User: The target is a DinB family protein from Bacteroidota.

Target sequence: MKEKILSANARYTAEVEALLNELASLGDERLNRKPADGGWSAIQTLHHLILVEENSIAYIYKKLSFNPQLEKIGLNAWLRSLLLRLSLRSPIKFKAPKSASNELIPERGTLEEISARWQKIRGEWEGFFEKMSPELYDKAAYKHPRAGRLSWLQMIDFFNSHFERHRRQARRAVL

Starting binder: SEEVEKTLQAMQAEIDALEEAIKILEELIAENGPNSKELKQAKEILEEELFDAEHEKFLYESIYGPQ

Backbone model:
Amino acid sequence: MKEKILSANARYTAEVEALLNELASLGDERLNRKPADGGWSAIQTLHHLILVEENSIAYIYKKLSFNPQLEKIGLNAWLRSLLLRLSLRSPIKFKAPKSASNELIPERGTLEEISARWQKIRGEWEGFFEKMSPELYDKAAYKHPRAGRLSWLQMIDFFNSHFERHRRQARRAVL
Amino acid sequence: SEEVEKTLQAMQAEIDALEEAIKILEELIAENGPNSKELKQAKEILEEELFDAEHEKFLYESIYGPQ
């Protein structure tokens, strides 16, 4: 199990490095150019990918730090009932959605900065998996809004699929 | 898309409900002083649920939101 996780993570890291090498010859001006439709530049797209990974490892560390969860007995049912009552009494006046991810993406940057930051977070994931205790191998700790709880291999597959989509976007932005 | 925006609104509504429930628990804890062990445990549970809900909304917006 651990070897499969480490291997999958290393394959994803290699794809990240290949993209960074591909973009290295283009120059930062071209990498920061926004498409005519006003979408993200290549640099903004890469920052987004990094932010998702950084947020995800912070989430995992915090999730695993929660202690004594869940002698969830009648208390859990009571809490769900309370949330239901509050949600039913809440008027249609819920807060407008805020687009927090776009506000966290720097407007401009350099490939050198991106490479350093991405290499750092890829190293942090590798170190996490290297040090991960065996009792965690079969846990589905990462929570995805549509897929539910993901195994470690499924989480890495999600990162890889998300990367593939944005790799196409970044390549398009530099044409 | 309209579906994505509705989903984000629903996720925000859940976050708002969790925040309000935590506020109610804080008020009850303040009213009951040192005899609030079960209320403090309930608050910790809701804080973890809120943390999960906030992460899910961030990730959903990151995947499906405007780019």

All structures and binding outcomes here are computer predictions, not measurements.

Predict the direction in which H55->F with I63->L shifts affinity.

Model: Upward; predicted affinity rises, and this design becomes the template. Both changes sit in the binder's second helix. F55 gives up histidine's hydrogen bond to target N55 but lies against target N55, S56, Y59 and Y142. L63 keeps its hold on target H144 and F158 and adds H162. Fuller nonpolar packing may suit these aromatic patches, though neither change can be credited alone.

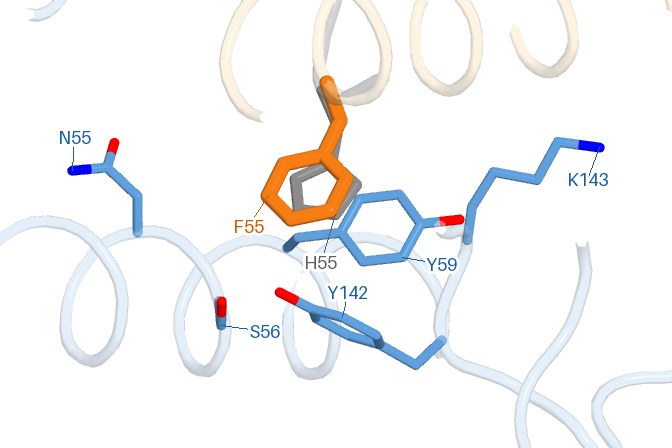
H55->F beside target N55, S56, Y59 and Y142, with the old side chain gray, the new one orange and target residues blue. Dashes in these pictures mark polar contacts in a single prediction; the text goes by what most predictions agree on, which may be fewer bonds.

User: Identify the impact of A17->I, E48->V, F58->H and Q67->F on binding strength.

Model: Predicted strength is unaffected, so the template stays. I17, in the first helix, reaches target L83, L86, S87 and F94. V48 still meets target F66, and H58 hydrogen-bonds to target N55. At the tail, F67 rests on target W40 but loses the backbone bonds to W40 and Q169. Gains and losses may cancel.

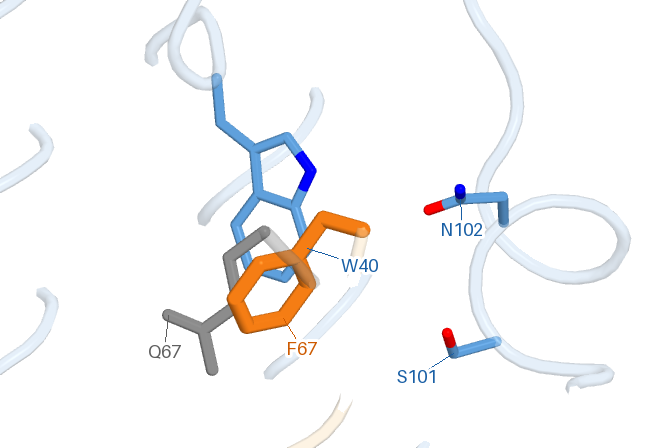
Q67->F near target W40, S101 and N102, with the old binder overlaid on the new pose.

User: Would I45->E leave the binder binding any differently from the template?

Model: No, essentially no differently in the prediction, and it is not kept. In the second helix, isoleucine touches target I73 and L75, while glutamate retains only I73. That greasy contact with L75 seems dispensable.

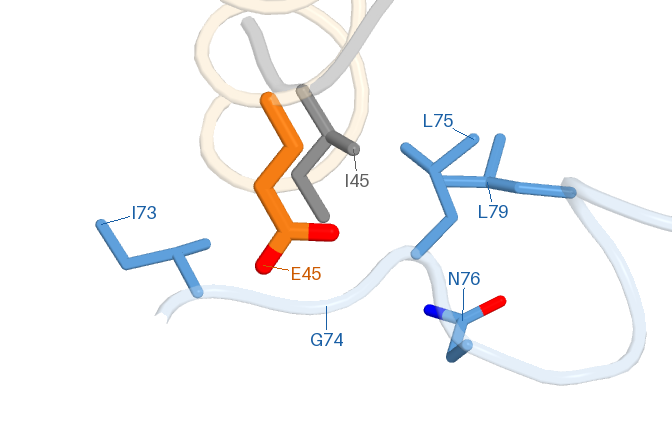
I45->E near target I73, L75 and N76.

User: In which direction does L46->M push binding?

Model: Nowhere; modelled binding stays put, as does the template. Methionine leans on target L83 just as leucine does, so either hydrophobic side chain appears adequate.

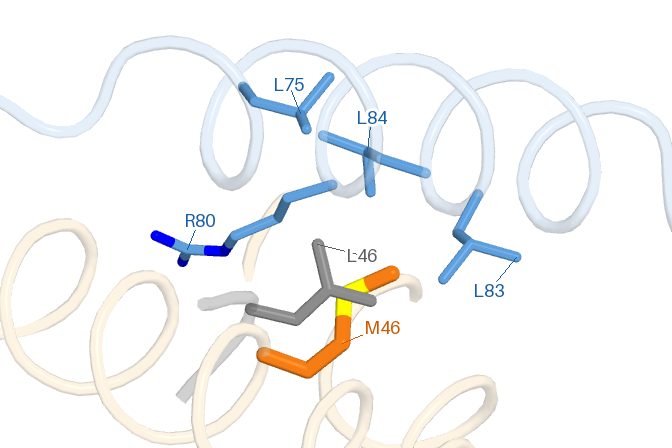
L46->M near target L75, R80 and L83.

User: Do A17->L, E20->A, F58->W and E61->D disrupt association with the target?

Model: No, predicted association is unaffected, and none is adopted. L17 gains target L86 and S87, while A20 sheds only a faint contact. The larger W58 keeps target N55 and trades S101 for V52 and A100. The shorter D61 lets go of target S99 but bonds to the backbone of A100 and S101. Contacts seem rearranged without net benefit.

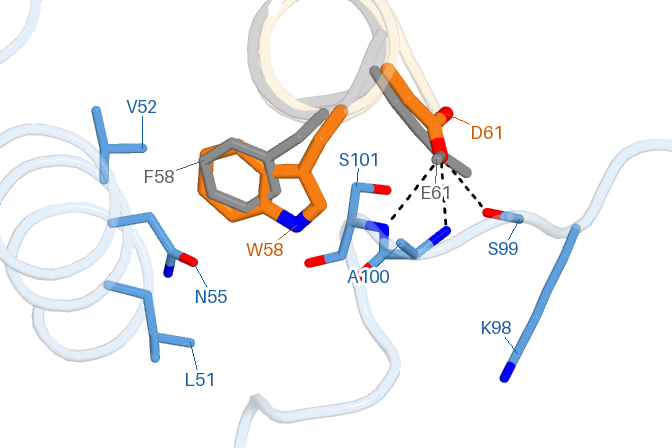
E61->D and F58->W near target V52, N55, S99, A100 and S101.

User: Would the F51->L variant be a stronger or a weaker candidate?

Model: Much stronger, the prediction says, and it becomes the template. Midway along the second helix, leucine keeps phenylalanine's contacts with target Y59, K62 and F66 and adds K63. Binder E44 and E47 now settle against target F66, and binder E48 against K63. The smaller side chain probably fits better among these rings and lysine stems, letting its neighbors close in.

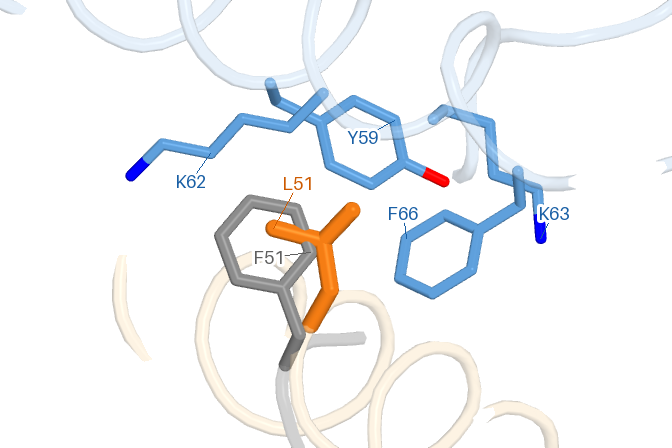
F51->L among target Y59, K62, K63 and F66.

User: Which way do A21->R and P66->A shift affinity?

Model: Neither way; affinity is likely unchanged, and the template stands. R21 only grazes target L83 and S87. A66 loses proline's backbone bond to target N102, and binder Q67 loses its bonds to target W40 and Q169. These tail bonds appear to contribute little.

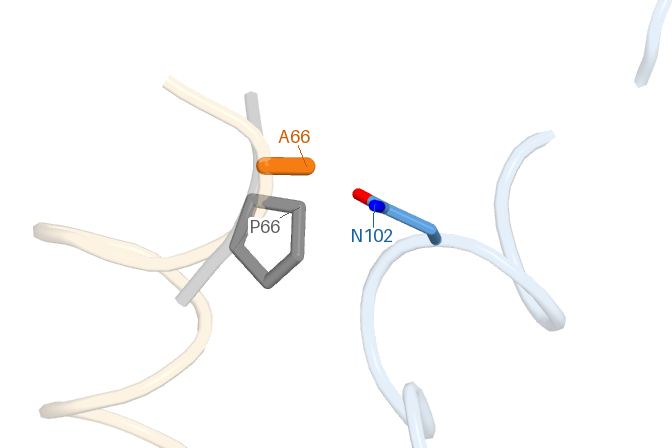
P66->A beside target N102.

User: What is the impact of A17->G, E48->D, Y64->F and Q67->L on binding strength?

Model: Predicted strength decreases, so they are dropped. G17 has no lasting contact, and glycine tends to loosen helices. The shorter D48 keeps the salt bridge to target K63 but no longer nestles against K63 and F66. F64 still meets target R146, while L67 exchanges target W40 and Q169 for a backbone bond to N102. No single cause stands out.

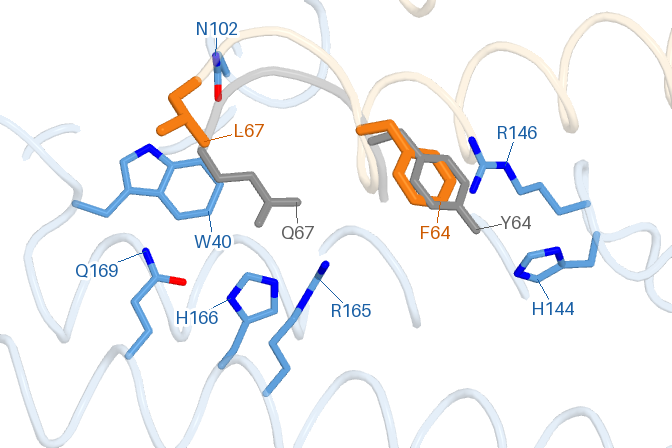
Q67->L and Y64->F near target W40, N102, R146 and Q169.

User: Would E48->A with L59->N bind any differently from the template?

Model: Yes, far more weakly in the prediction, and the pair is discarded. Binder L59 fills a pocket formed by target Y142, H144, P145 and F158. Asparagine hydrogen-bonds to Y142 and touches P145 but leaves H144 and F158. A polar group in this largely nonpolar pocket is a plausible cause, although A48 also loses the salt bridge to target K63.

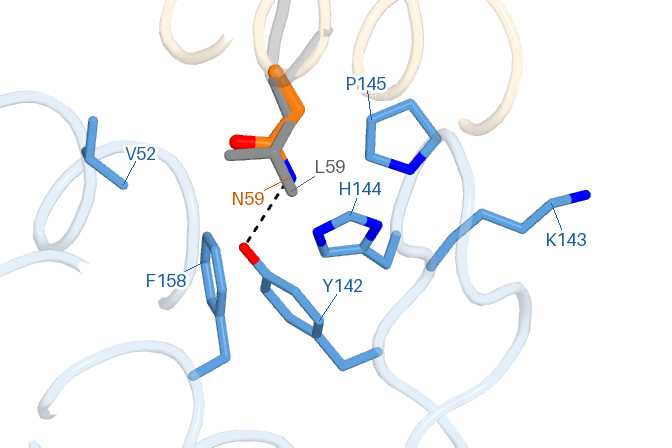
L59->N among target Y142, H144, P145 and F158.

User: In which direction do Q12->S, E48->W, E49->D and Y60->M push binding?

Model: Predicted binding holds level, so the template remains. W48 forfeits the salt bridge but spreads over target K63, F66, L70 and E71, and D49 pairs with target R80. M60 takes over tyrosine's contact with target P145, while S12 makes no lasting contact. The K63 bridge from position 48 thus seems replaceable, at least alongside these new contacts.

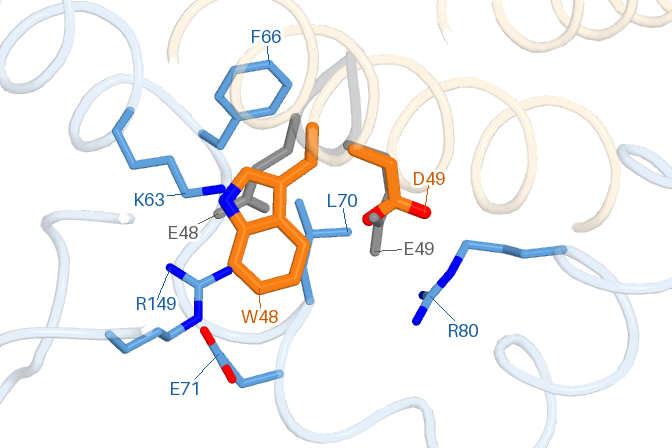
E48->W and E49->D near target K63, F66, L70, E71 and R80.

User: On the current template, does I45->E disrupt association?

Model: No, modelled association is unaffected, and the change is again left out. The side chain moves from target L75 to K72 without forming a salt bridge, suggesting a tolerant edge position.

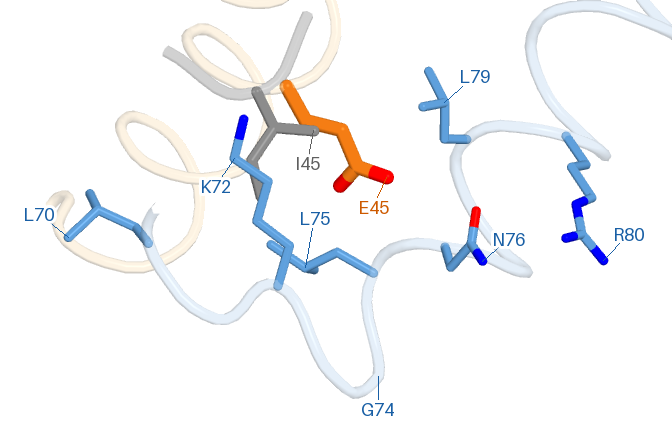
I45->E near target K72, L75 and N76.

User: Would A13->K, E38->K, I45->E and S62->A together make a stronger or a weaker candidate?

Model: Stronger, by the prediction, and all four enter the template. Their own contacts explain little: K13 has no lasting partner, K38 brushes target I73, E45 moves from target L75 to N76, and A62 remains as loosely engaged as serine. Elsewhere, binder D16 and K57 gain hydrogen bonds to the backbone of target K95 and K98, respectively. The effect may be indirect, and I45->E alone shows no benefit.

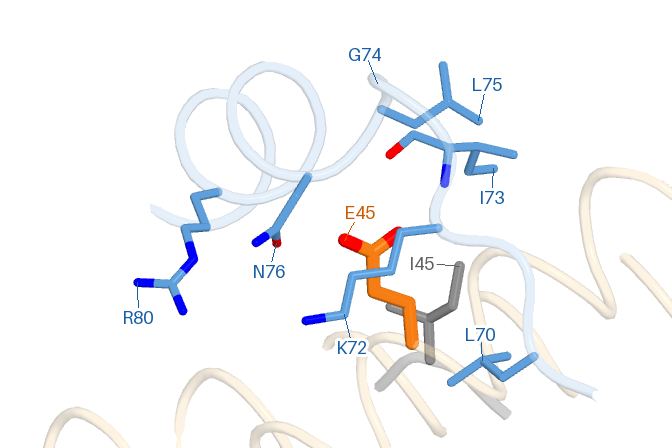
I45->E near target K72, L75, N76 and R80.

User: Predict the direction in which Q12->Y shifts affinity.

Model: Neither direction; affinity is likely unchanged, and Q12 stays. From the first helix, tyrosine lies on target P97 and bonds to the backbone of S99, where glutamine hardly engages. However, the bonds from binder D16 and K57 to that same loop disappear, perhaps offsetting the gain.

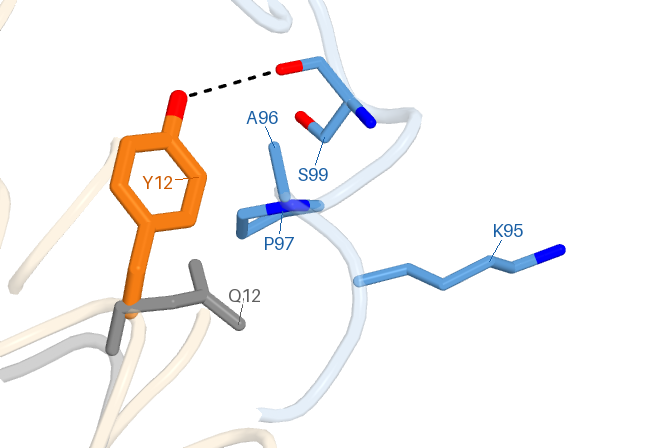
Q12->Y beside target K95, A96, P97 and S99.

User: Identify the impact of A21->G, E47->K, L59->F and Y64->R on binding strength.

Model: Predicted strength falls sharply, and the template is retained. The binder shifts position, with R64 leaving target R146 for F94, A96 and P97, and binder D16 and E19 losing target K95. G21 loses target L83, while K47 still touches target F66. F59 keeps leucine's pocket contacts and adds target V52. Its bulk, or repulsion between R64 and target R146, might drive the shift, but neither is tested alone.

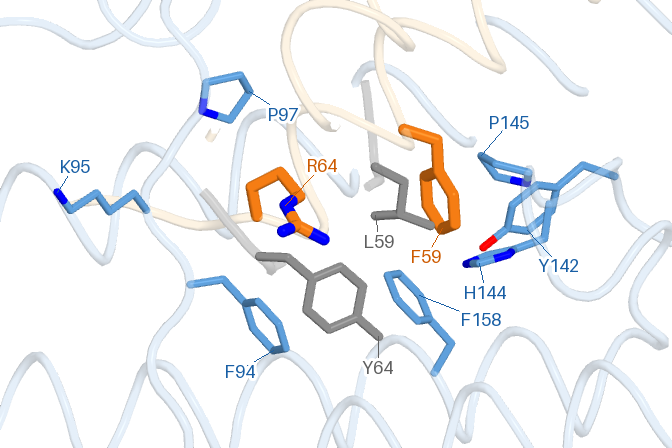
L59->F and Y64->R with target F94, P97, Y142, H144, P145 and F158.

User: Would F58->Y leave the binder binding any differently?

Model: No, essentially the same in the prediction, so F58 stays. Tyrosine adds hydrogen bonds to target N55 and the backbone of target L51, but loses phenylalanine's packing on target L51 and V52. Polar contacts seem to replace nonpolar ones evenly.

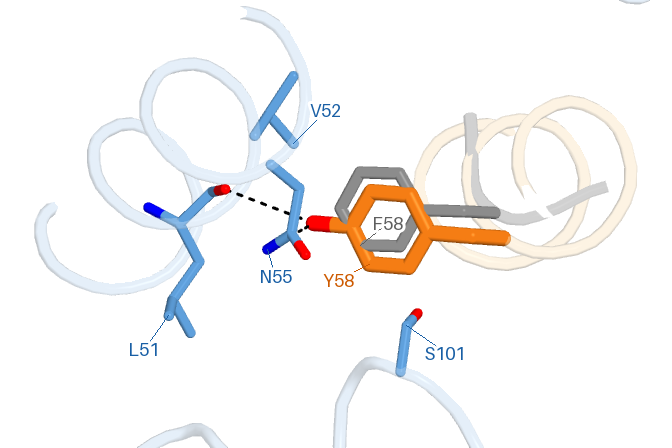
F58->Y among target L51, V52, N55 and S101.

User: In which direction do E48->H, L51->I, F55->P and A62->L push binding?

Model: Steeply downward in the prediction, so none is carried forward. P55 keeps only target Y59, losing N55, S56 and Y142, and proline can kink a helix, making it a natural suspect. But I51 also loses target Y59, H48 abandons target K63 and F66 for N67 and I73, and L62 presses on target V52 and S101 as binder F58 loses both. The blame may be shared.

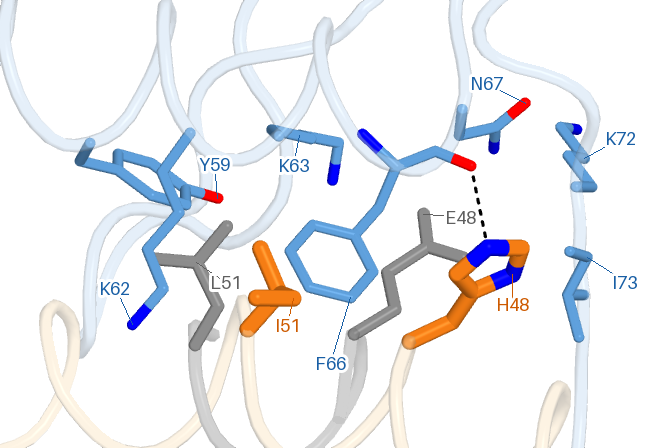
L51->I and E48->H near target Y59, K62, K63, F66, N67 and I73.

User: Does E44->H disrupt association?

Model: No, predicted association is unaffected, and E44 is kept. Histidine rests on target F66, which glutamate only skims, but this extra contact at the rim seems to add little.

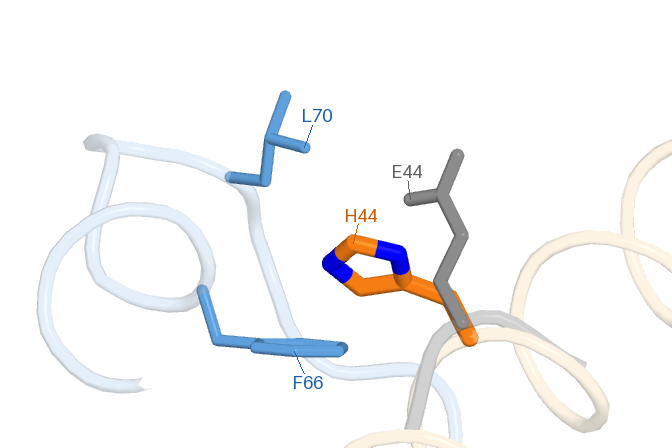
E44->H beside target F66 and L70.

User: Would the E45->A variant be a stronger or a weaker candidate?

Model: Neither; it is predicted to be equivalent, so the template holds. Alanine gives up the contact with target N76 at no apparent cost, consistent with position 45 mattering little.

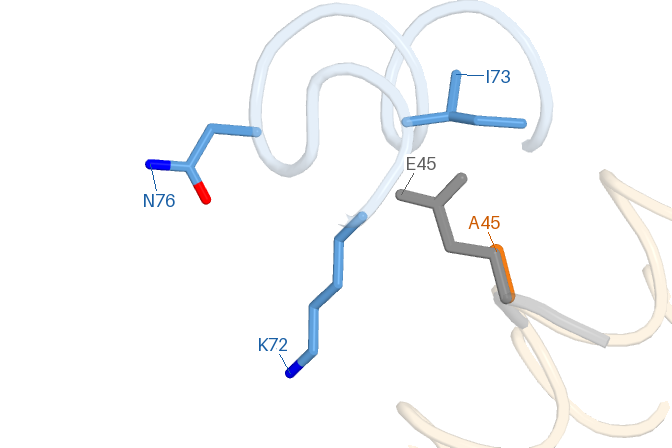
E45->A near target K72, I73 and N76.

User: Which design is best overall, and what does this target want?

Model: The best carries A13->K, E38->K, I45->E, F51->L, H55->F, S62->A and I63->L. It is predicted to bind far better than the start, with a confidently modelled interface.

Final binder: SEEVEKTLQAMQKEIDALEEAIKILEELIAENGPNSKKLKQAKEELEEELLDAEFEKFLYEALYGPQ

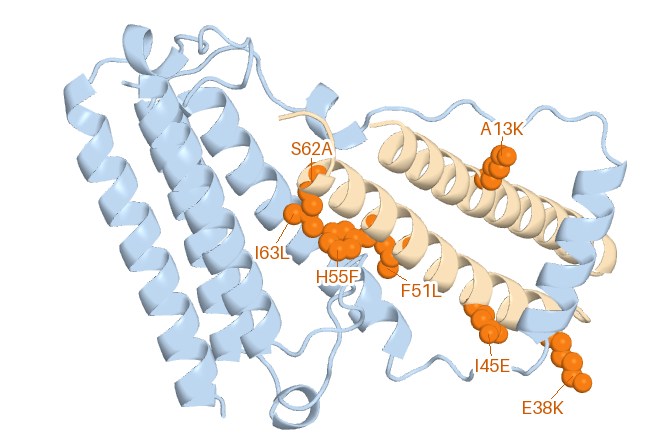
The final complex, with the target pale blue, the binder pale orange and side chains that differ from the start as orange spheres.

The predictions favor a nonpolar stripe along the binder's second helix. Leucine at 51, against target Y59, K62, K63 and F66, has the clearest support. The stripe continues with phenylalanine at 55 against target Y59 and Y142, leucine at 59 in the pocket of target Y142, H144, P145 and F158, and leucine at 63 against target H144, F158 and H162.

Acidic residues flank it: binder E48 and D52 pair with target K63, E56 with target K143, and E19 with target K95, though only E48 among these is varied. Position 58 accepts several aromatic side chains, and position 45 tolerates nonpolar, acidic or small ones. Extra contacts at the rim bring little predicted gain.

The predictions disfavor phenylalanine at 51. More tentatively, since these changes come in groups, they argue against asparagine or phenylalanine at 59, arginine at 64, and proline or glycine within the helices.